# Designing a minibinder against a putative pterin-4-alpha-carbinolamine dehydratase

The target was a putative pterin-4-alpha-carbinolamine dehydratase.

Target sequence: MMRLSETEITEELKKIEGWAIKDNKLHKEFQFDSFNQAFGFMTRAAMEIEKMNHHPEWFNVYNRITVDLTTHDAGGITNNDINLARILNSLV

Starting minibinder: SLNYAYEEIFGGPMYPDPSDEPMSEEEFEKQLKEQLKIVKDIAKEVGASEELYEKVRKGFKKILIRAWKRKNGLIPQ

Co-folded model of the target and the binder:
Amino acid sequence: MMRLSETEITEELKKIEGWAIKDNKLHKEFQFDSFNQAFGFMTRAAMEIEKMNHHPEWFNVYNRITVDLTTHDAGGITNNDINLARILNSLV
Amino acid sequence: SLNYAYEEIFGGPMYPDPSDEPMSEEEFEKQLKEQLKIVKDIAKEVGASEELYEKVRKGFKKILIRAWKRKNGLIPQ
Repeated sequence: MMRLSETEITEELKKIEGWAIKDNKLHKEFQFDSFNQAFGFMTRAAMEIEKMNHHPEWFNVYNRITVDLTTHDAGGITNNDINLARILNSLV
Repeated sequence: SLNYAYEEIFGGPMYPDPSDEPMSEEEFEKQLKEQLKIVKDIAKEVGASEELYEKVRKGFKKILIRAWKRKNGLIPQ
């Protein structure tokens, strides 16, 4: 998967609500009403991540989840990152 | 290699409720059962293969046990 240009990333960001660029990665924070609701989200996400074999940088404290997406082998953001961002939005 | 299995699924840590009090083994086992039931119910809902379900279940079980042990001082941070 090839690294996206800055212009391509800007256009894709318009389509994925709540995501932004932070430290050259796609970044979003998700917050839920409880740990069990966050855990349900993480479980659904894990199923999709395993199917596409593209793993996020992930940080969870109780009901909050911070996700950073990049493709290390490409040295930047690729369509895999955009696709995963879209999938994660669909699980909320 | 245990850490690798955890990172293979999410690439990062999970932390429990920040209330600071470690839970007893009995309370943890009750909550673990509840959380693993969430995994099973979701796997059924989304039509996950047995292989996908088992991989995700085992990964979360390890993560949750490790988090509880860490909180209780049974393994290093």

Every structure and binding outcome described here was predicted by computer, and none was measured.

## The binder's helices against the target's helix

The first mutant, A43P, was a far poorer predicted binder than the starting design. Ala43, in the binder's first helix, had only grazed the target's Met47, and proline did the same. However, the binder shifted, and its Pro13 lost a backbone hydrogen bond to the target's Asn60. Proline lacks the backbone NH that helices rely on, so it may have distorted this one.

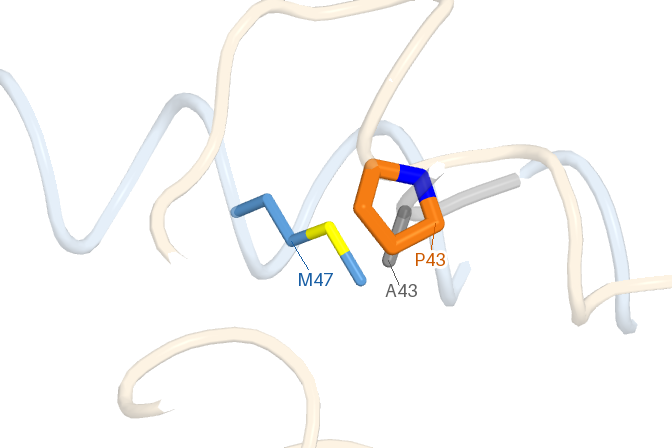
A43P beside the target's Met47, with the old side chain in gray, the new one in orange and target residues in blue. Throughout, dashed lines are the polar contacts of just the one model drawn; the text follows the consensus of the predictions, so the two can differ.

A43M also made a much poorer predicted binder than the start. Methionine packed against the target's Met47, yet the binder's strand loosened: Pro13 let go of the target's Phe59 and Asn60, and Tyr15 of its Val61. Methionine suits helices, so the two mutants together suggested that this position had little room for more than alanine.

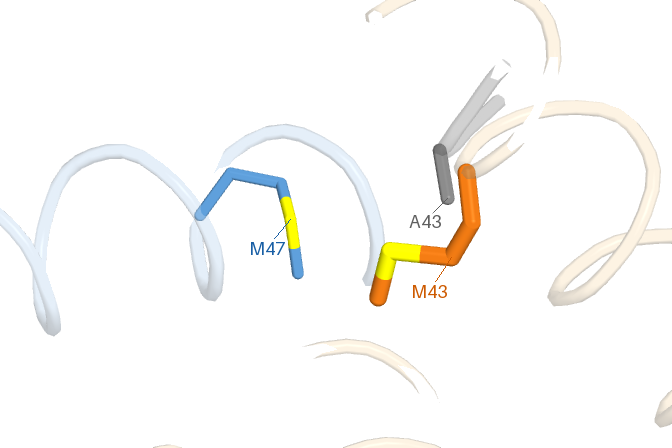
A43M next to the target's Met47.

Combining Y15F, E45K and F60L gave a poorer predicted binder than the start, which remained the running best. The binder's Tyr15 had paired with the target's strand, whereas Phe15, in a shifted pose, only brushed the target's Tyr62. Lysine removed the salt bridge from the binder's Glu45 to the target's Arg44. In the binder's second helix, Phe60 had covered the target's Phe39, Met42, Thr43 and Ala46, but the smaller leucine reached only Phe39 and Thr43. Any of these changes could have mattered.

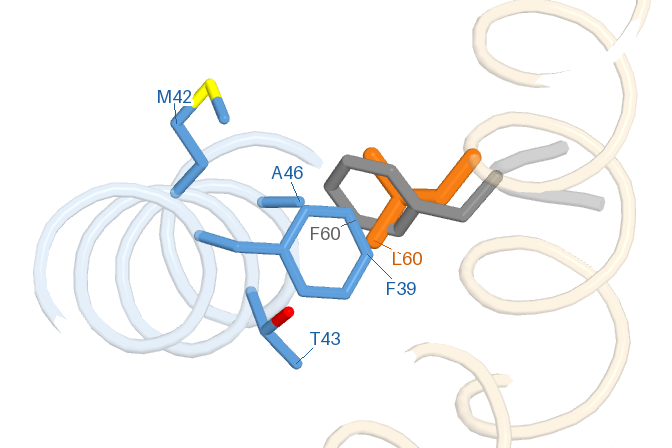
F60L with the target's Phe39, Met42, Thr43 and Ala46.

## The binder's strand and flanking loops

With D20P, the design was a better predicted binder and became the running best. Neither aspartate nor proline made steady target contact from this binder loop. Nearby, the binder's Pro16 gained packing on the target's Phe35, although some other contacts lapsed. Proline restricts the backbone and may have steadied the loop, but the contacts alone did not explain the gain.

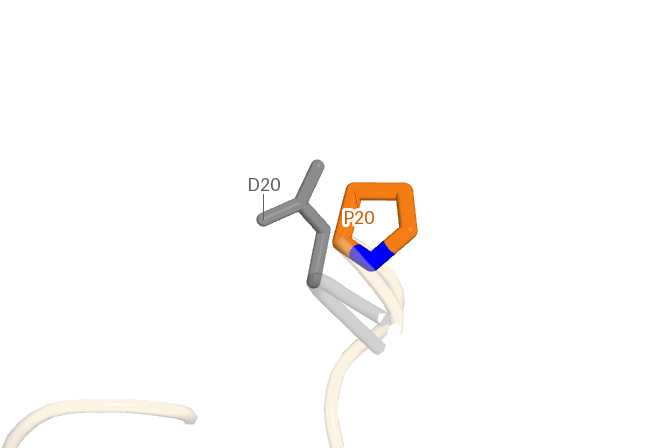
D20P, with no target residue close enough to be drawn.

Adding P16F, D17E and S19W produced a better predicted binder again, and all were carried forward in the running best. The binder's Pro16 had packed only on the target's Phe35, while phenylalanine also reached Met42 and Asn60. The binder's Asp17 had just skimmed the target's Tyr62; Glu17 formed backbone hydrogen bonds with Asn60 and Tyr62 and packed on Val61 and Tyr62. The binder's Trp19 lightly touched the target's Phe35 and Tyr62, where serine had made no steady contact.

The strand pairing also slid, with the binder's Pro13 now bonded to the target's Trp58 instead of Asn60. Burying an aromatic ring and pairing the backbone along the target's strand edge plausibly helped, though no edit could be credited alone.

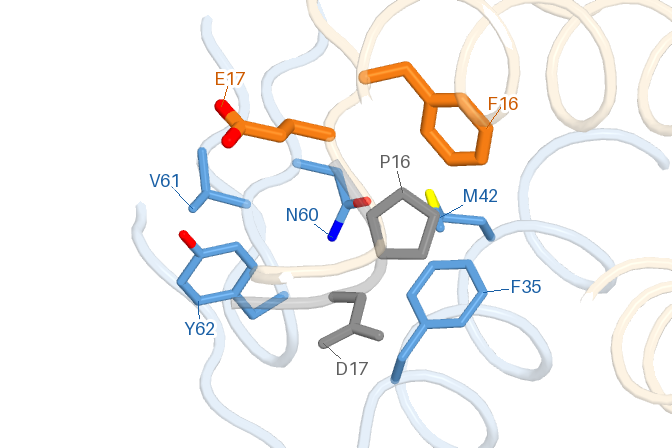
P16F and D17E near the target's Phe35, Met42, Asn60, Val61 and Tyr62, with the old binder laid onto the new pose.

G11R was about as good a predicted binder as the running best and was not kept. The binder's Gly11 had lain just within reach of the target's His55. Arginine packed on that histidine, formed a salt bridge with the target's Glu50 and hydrogen-bonded to the backbone of its Ile49 and Met52. Such polar contacts compete with water and tie down a flexible side chain, which may have cancelled their benefit.

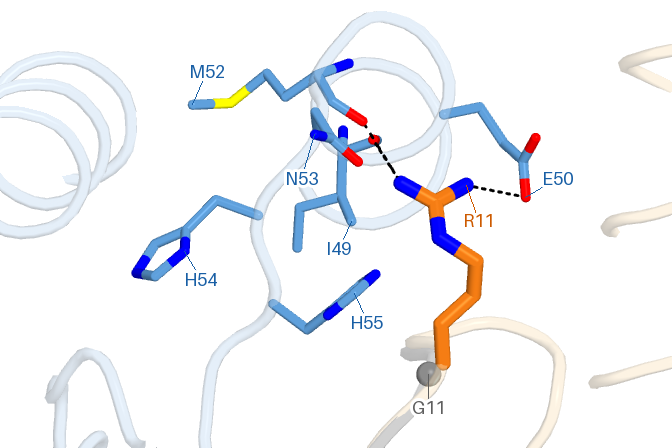
G11R among the target's Ile49, Glu50, Met52 and His55.

## The hydrophobic face and its rim

The mutant carrying P18L, A43Y and F60S was a far poorer predicted binder than the running best. The binder's Leu18 packed on the target's Phe35 as proline had, and its Tyr43 made no more than alanine's glancing contact with the target's Met47. Serine at binder position 60 kept only the target's Phe39, giving up Met42, Thr43 and Ala46. Uncovering that largely nonpolar patch and crowding binder position 43 were both plausible causes.

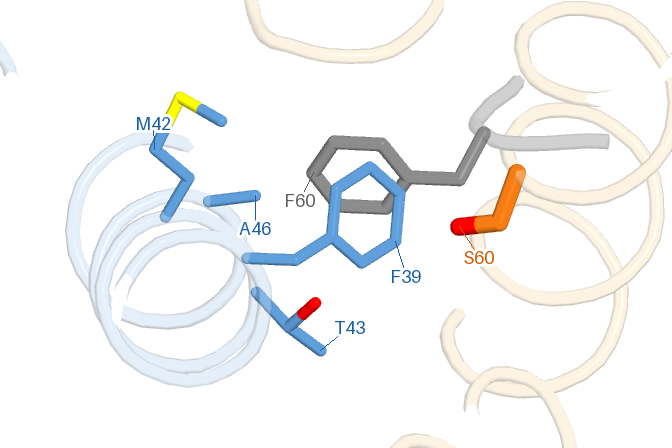
F60S facing the target's Phe39, Met42, Thr43 and Ala46.

Together, F10L, P13I and V46A made neither a better nor a poorer predicted binder, and the running best stood. The binder's Phe10 had nestled among the target's Met42, Ala45, Ala46, Ile49 and Trp58, while leucine found no steady contact. The binder's Ile13, however, packed on the target's Met42 and Trp58, and binder residues Gly12 and Met14 took over the backbone bonding to Trp58 from Pro13. This rearrangement may have compensated for the missing ring. On the binder's first helix, V46A removed only faint contacts with the target's Arg44 and Met47.

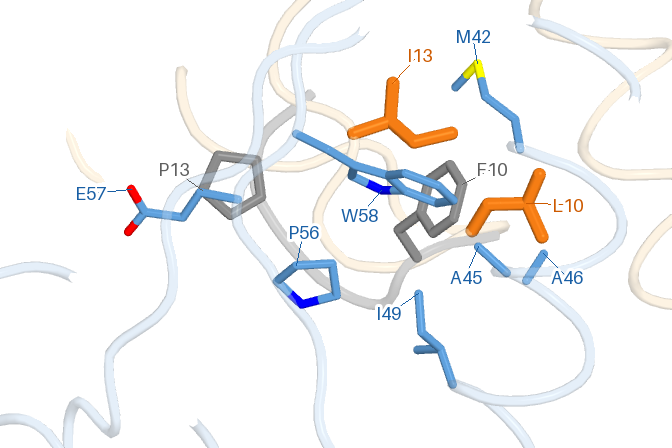
F10L and P13I near the target's Met42, Ala46, Ile49, Glu57 and Trp58.

L2N, Y4T and K55Q gave a comparable predicted binder and were set aside. The binder's Leu2 and Tyr4 had rested on the target's Phe59, and their smaller polar replacements had no steady contact. In the binder's second helix, Gln55 offered the target's Glu50 a hydrogen bond in place of lysine's salt bridge. These outlying contacts therefore seemed to contribute little.

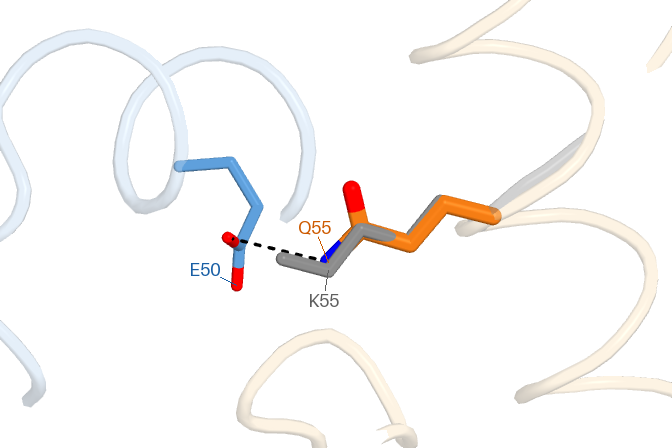
K55Q beside the target's Glu50.

The V56T mutant was likewise on a par with the running best as a predicted binder, and was not adopted. Valine in the binder's second helix had packed on the target's Ala46 and Met47, and threonine retained only Met47. Threonine has nearly valine's shape, with a hydroxyl replacing a methyl, which probably made the change easy to accommodate.

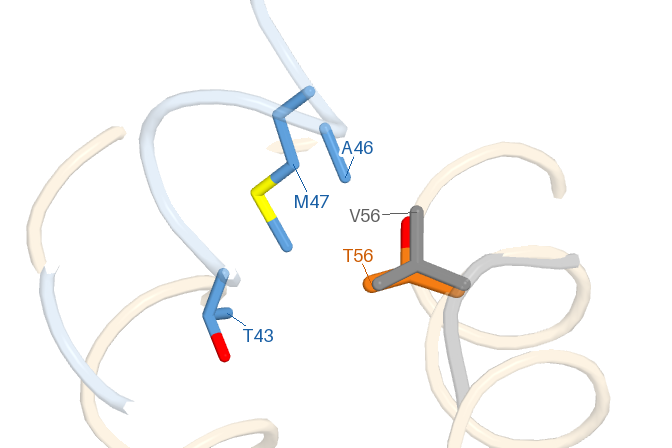
V56T near the target's Thr43, Ala46 and Met47.

A far poorer predicted binder resulted from E17D, I38V and F60Y, so none was kept. The binder's Asp17 preserved glutamate's backbone bonds but stopped packing on the target's Tyr62. Its shorter Val38 held the target's Phe39 but lost Asn36, as did the binder's Glu34. The binder's Tyr60 gave up the target's Ala46 and hydrogen-bonded to the backbone of Met42 and Thr43. A hydroxyl may have fitted badly against a helix whose backbone already had bonding partners, but the accompanying edits left this uncertain.

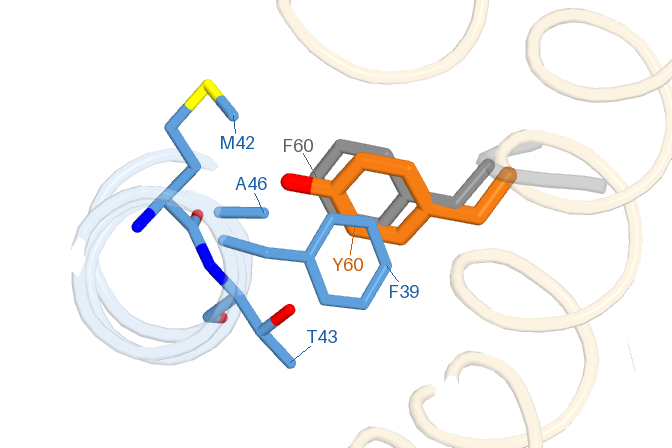
F60Y against the target's Phe39, Met42, Thr43 and Ala46.

F10V yielded an equivalent predicted binder and left the running best in place. Valine abandoned phenylalanine's hydrophobic site and packed on the target's Glu50 instead. The binder's Pro13 moved to pack on the target's Trp58, and its Gly12 gained a backbone hydrogen bond there. As with leucine at this position, the adjoining strand appeared able to adjust, so the binder's Phe10 looked replaceable despite its extensive packing.

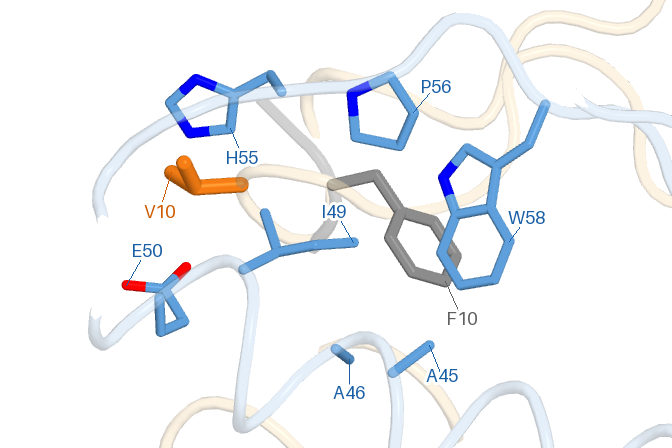
F10V near the target's Ala46, Ile49, Glu50 and Trp58.

## Around the target's Phe35 and Phe39

As a predicted binder, V39I was level with the running best and was not retained. Both valine and isoleucine, on the binder's first helix, packed against the target's Phe39 and Thr43. The extra carbon apparently fitted without reaching anything new.

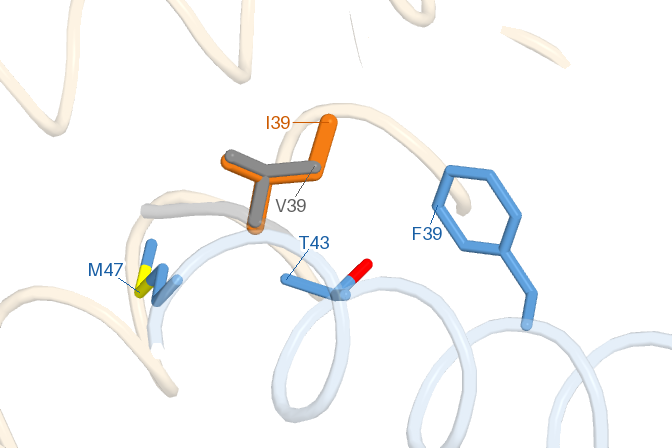
V39I with the target's Phe39, Thr43 and Met47.

I38L, too, was a similar predicted binder and went no further. The binder's Ile38 had packed on the target's Asn36 and Phe39, whereas leucine only brushed these and Gly40. The hydrogen bond from the binder's Glu34 to the target's Asn36 also disappeared, suggesting that neither it nor tight packing here was essential.

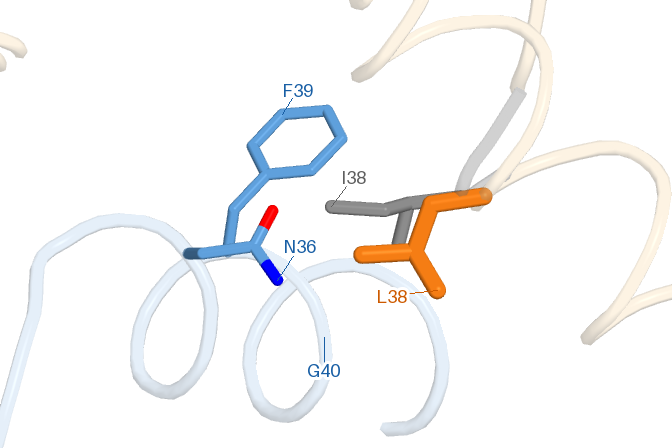
I38L beside the target's Asn36, Phe39 and Gly40.

W19F made no appreciable difference to the design as a predicted binder, so tryptophan stayed. The smaller ring kept a light touch on the target's Tyr62 but not on Phe35, and the binder's Glu17 stopped packing on Tyr62. The earlier three-edit gain thus probably did not require tryptophan specifically.

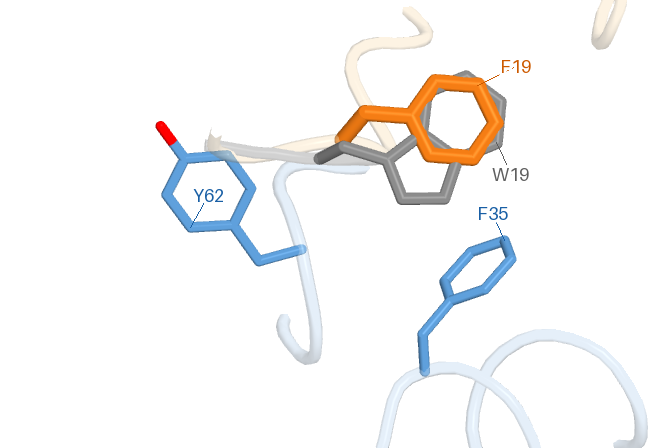
W19F near the target's Phe35 and Tyr62.

The mutant combining Q35R, A43M and F60Y was a much poorer predicted binder than the running best and was discarded. The binder's Arg35 reproduced glutamine's packing on the target's Phe35 and Phe39 and its hydrogen bond to Asn36. The binder's Met43 again pressed on the target's Met47. Its Tyr60 hydrogen-bonded to the target's Thr43 but lost Met42 and Ala46. A43M alone had been very costly in the starting design, so this loss could not be pinned on tyrosine.

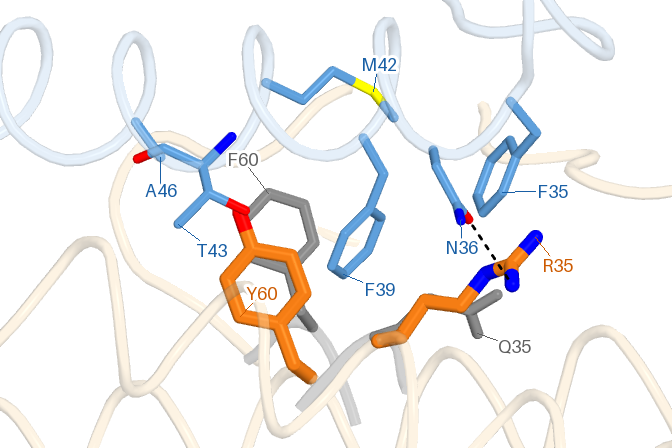
F60Y and Q35R with the target's Phe35, Asn36, Phe39, Met42, Thr43 and Ala46.

## What the target wants from a binder

The best design carried P16F, D17E, S19W and D20P. It was a far better predicted binder than the start, with a confidently modelled interface.

Best design: SLNYAYEEIFGGPMYFEPWPEPMSEEEFEKQLKEQLKIVKDIAKEVGASEELYEKVRKGFKKILIRAWKRKNGLIPQ

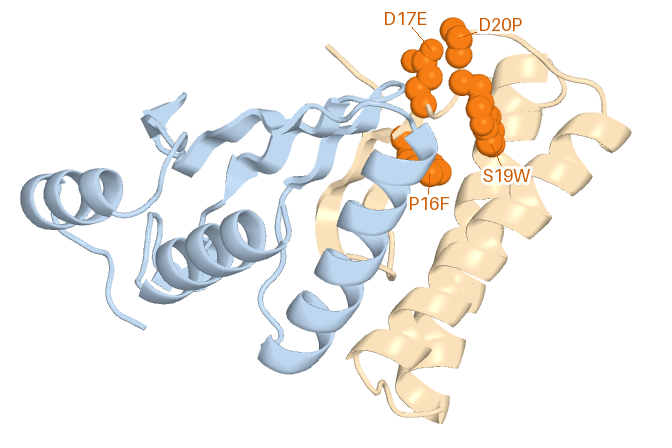
The whole final complex, with the target in pale blue, the binder in pale orange and side chains differing from the start as orange spheres.

The predictions favored a binder strand whose backbone, at positions 13, 15 and 17, paired with the target's Trp58, Asn60 and Tyr62. They favored Phe16 and Glu17 on that strand as part of a joint change, with an aromatic residue at binder position 19 and proline at 20.

Against the target's helix, they favored nonpolar cover. The binder's Phe60 lay across the target's Phe39, Met42, Thr43 and Ala46, flanked by branched side chains at binder positions 38, 39 and 56 that tolerated conservative swaps. Binder positions 2, 4, 10, 11 and 55 were also forgiving, and added polar contacts from position 11 brought no predicted gain.

The predictions argued against proline or bulk in place of the binder's Ala43. They also favored keeping the binder's Phe60, since every mutant with leucine, serine or tyrosine there was a poorer predicted binder, although those edits were never tested alone.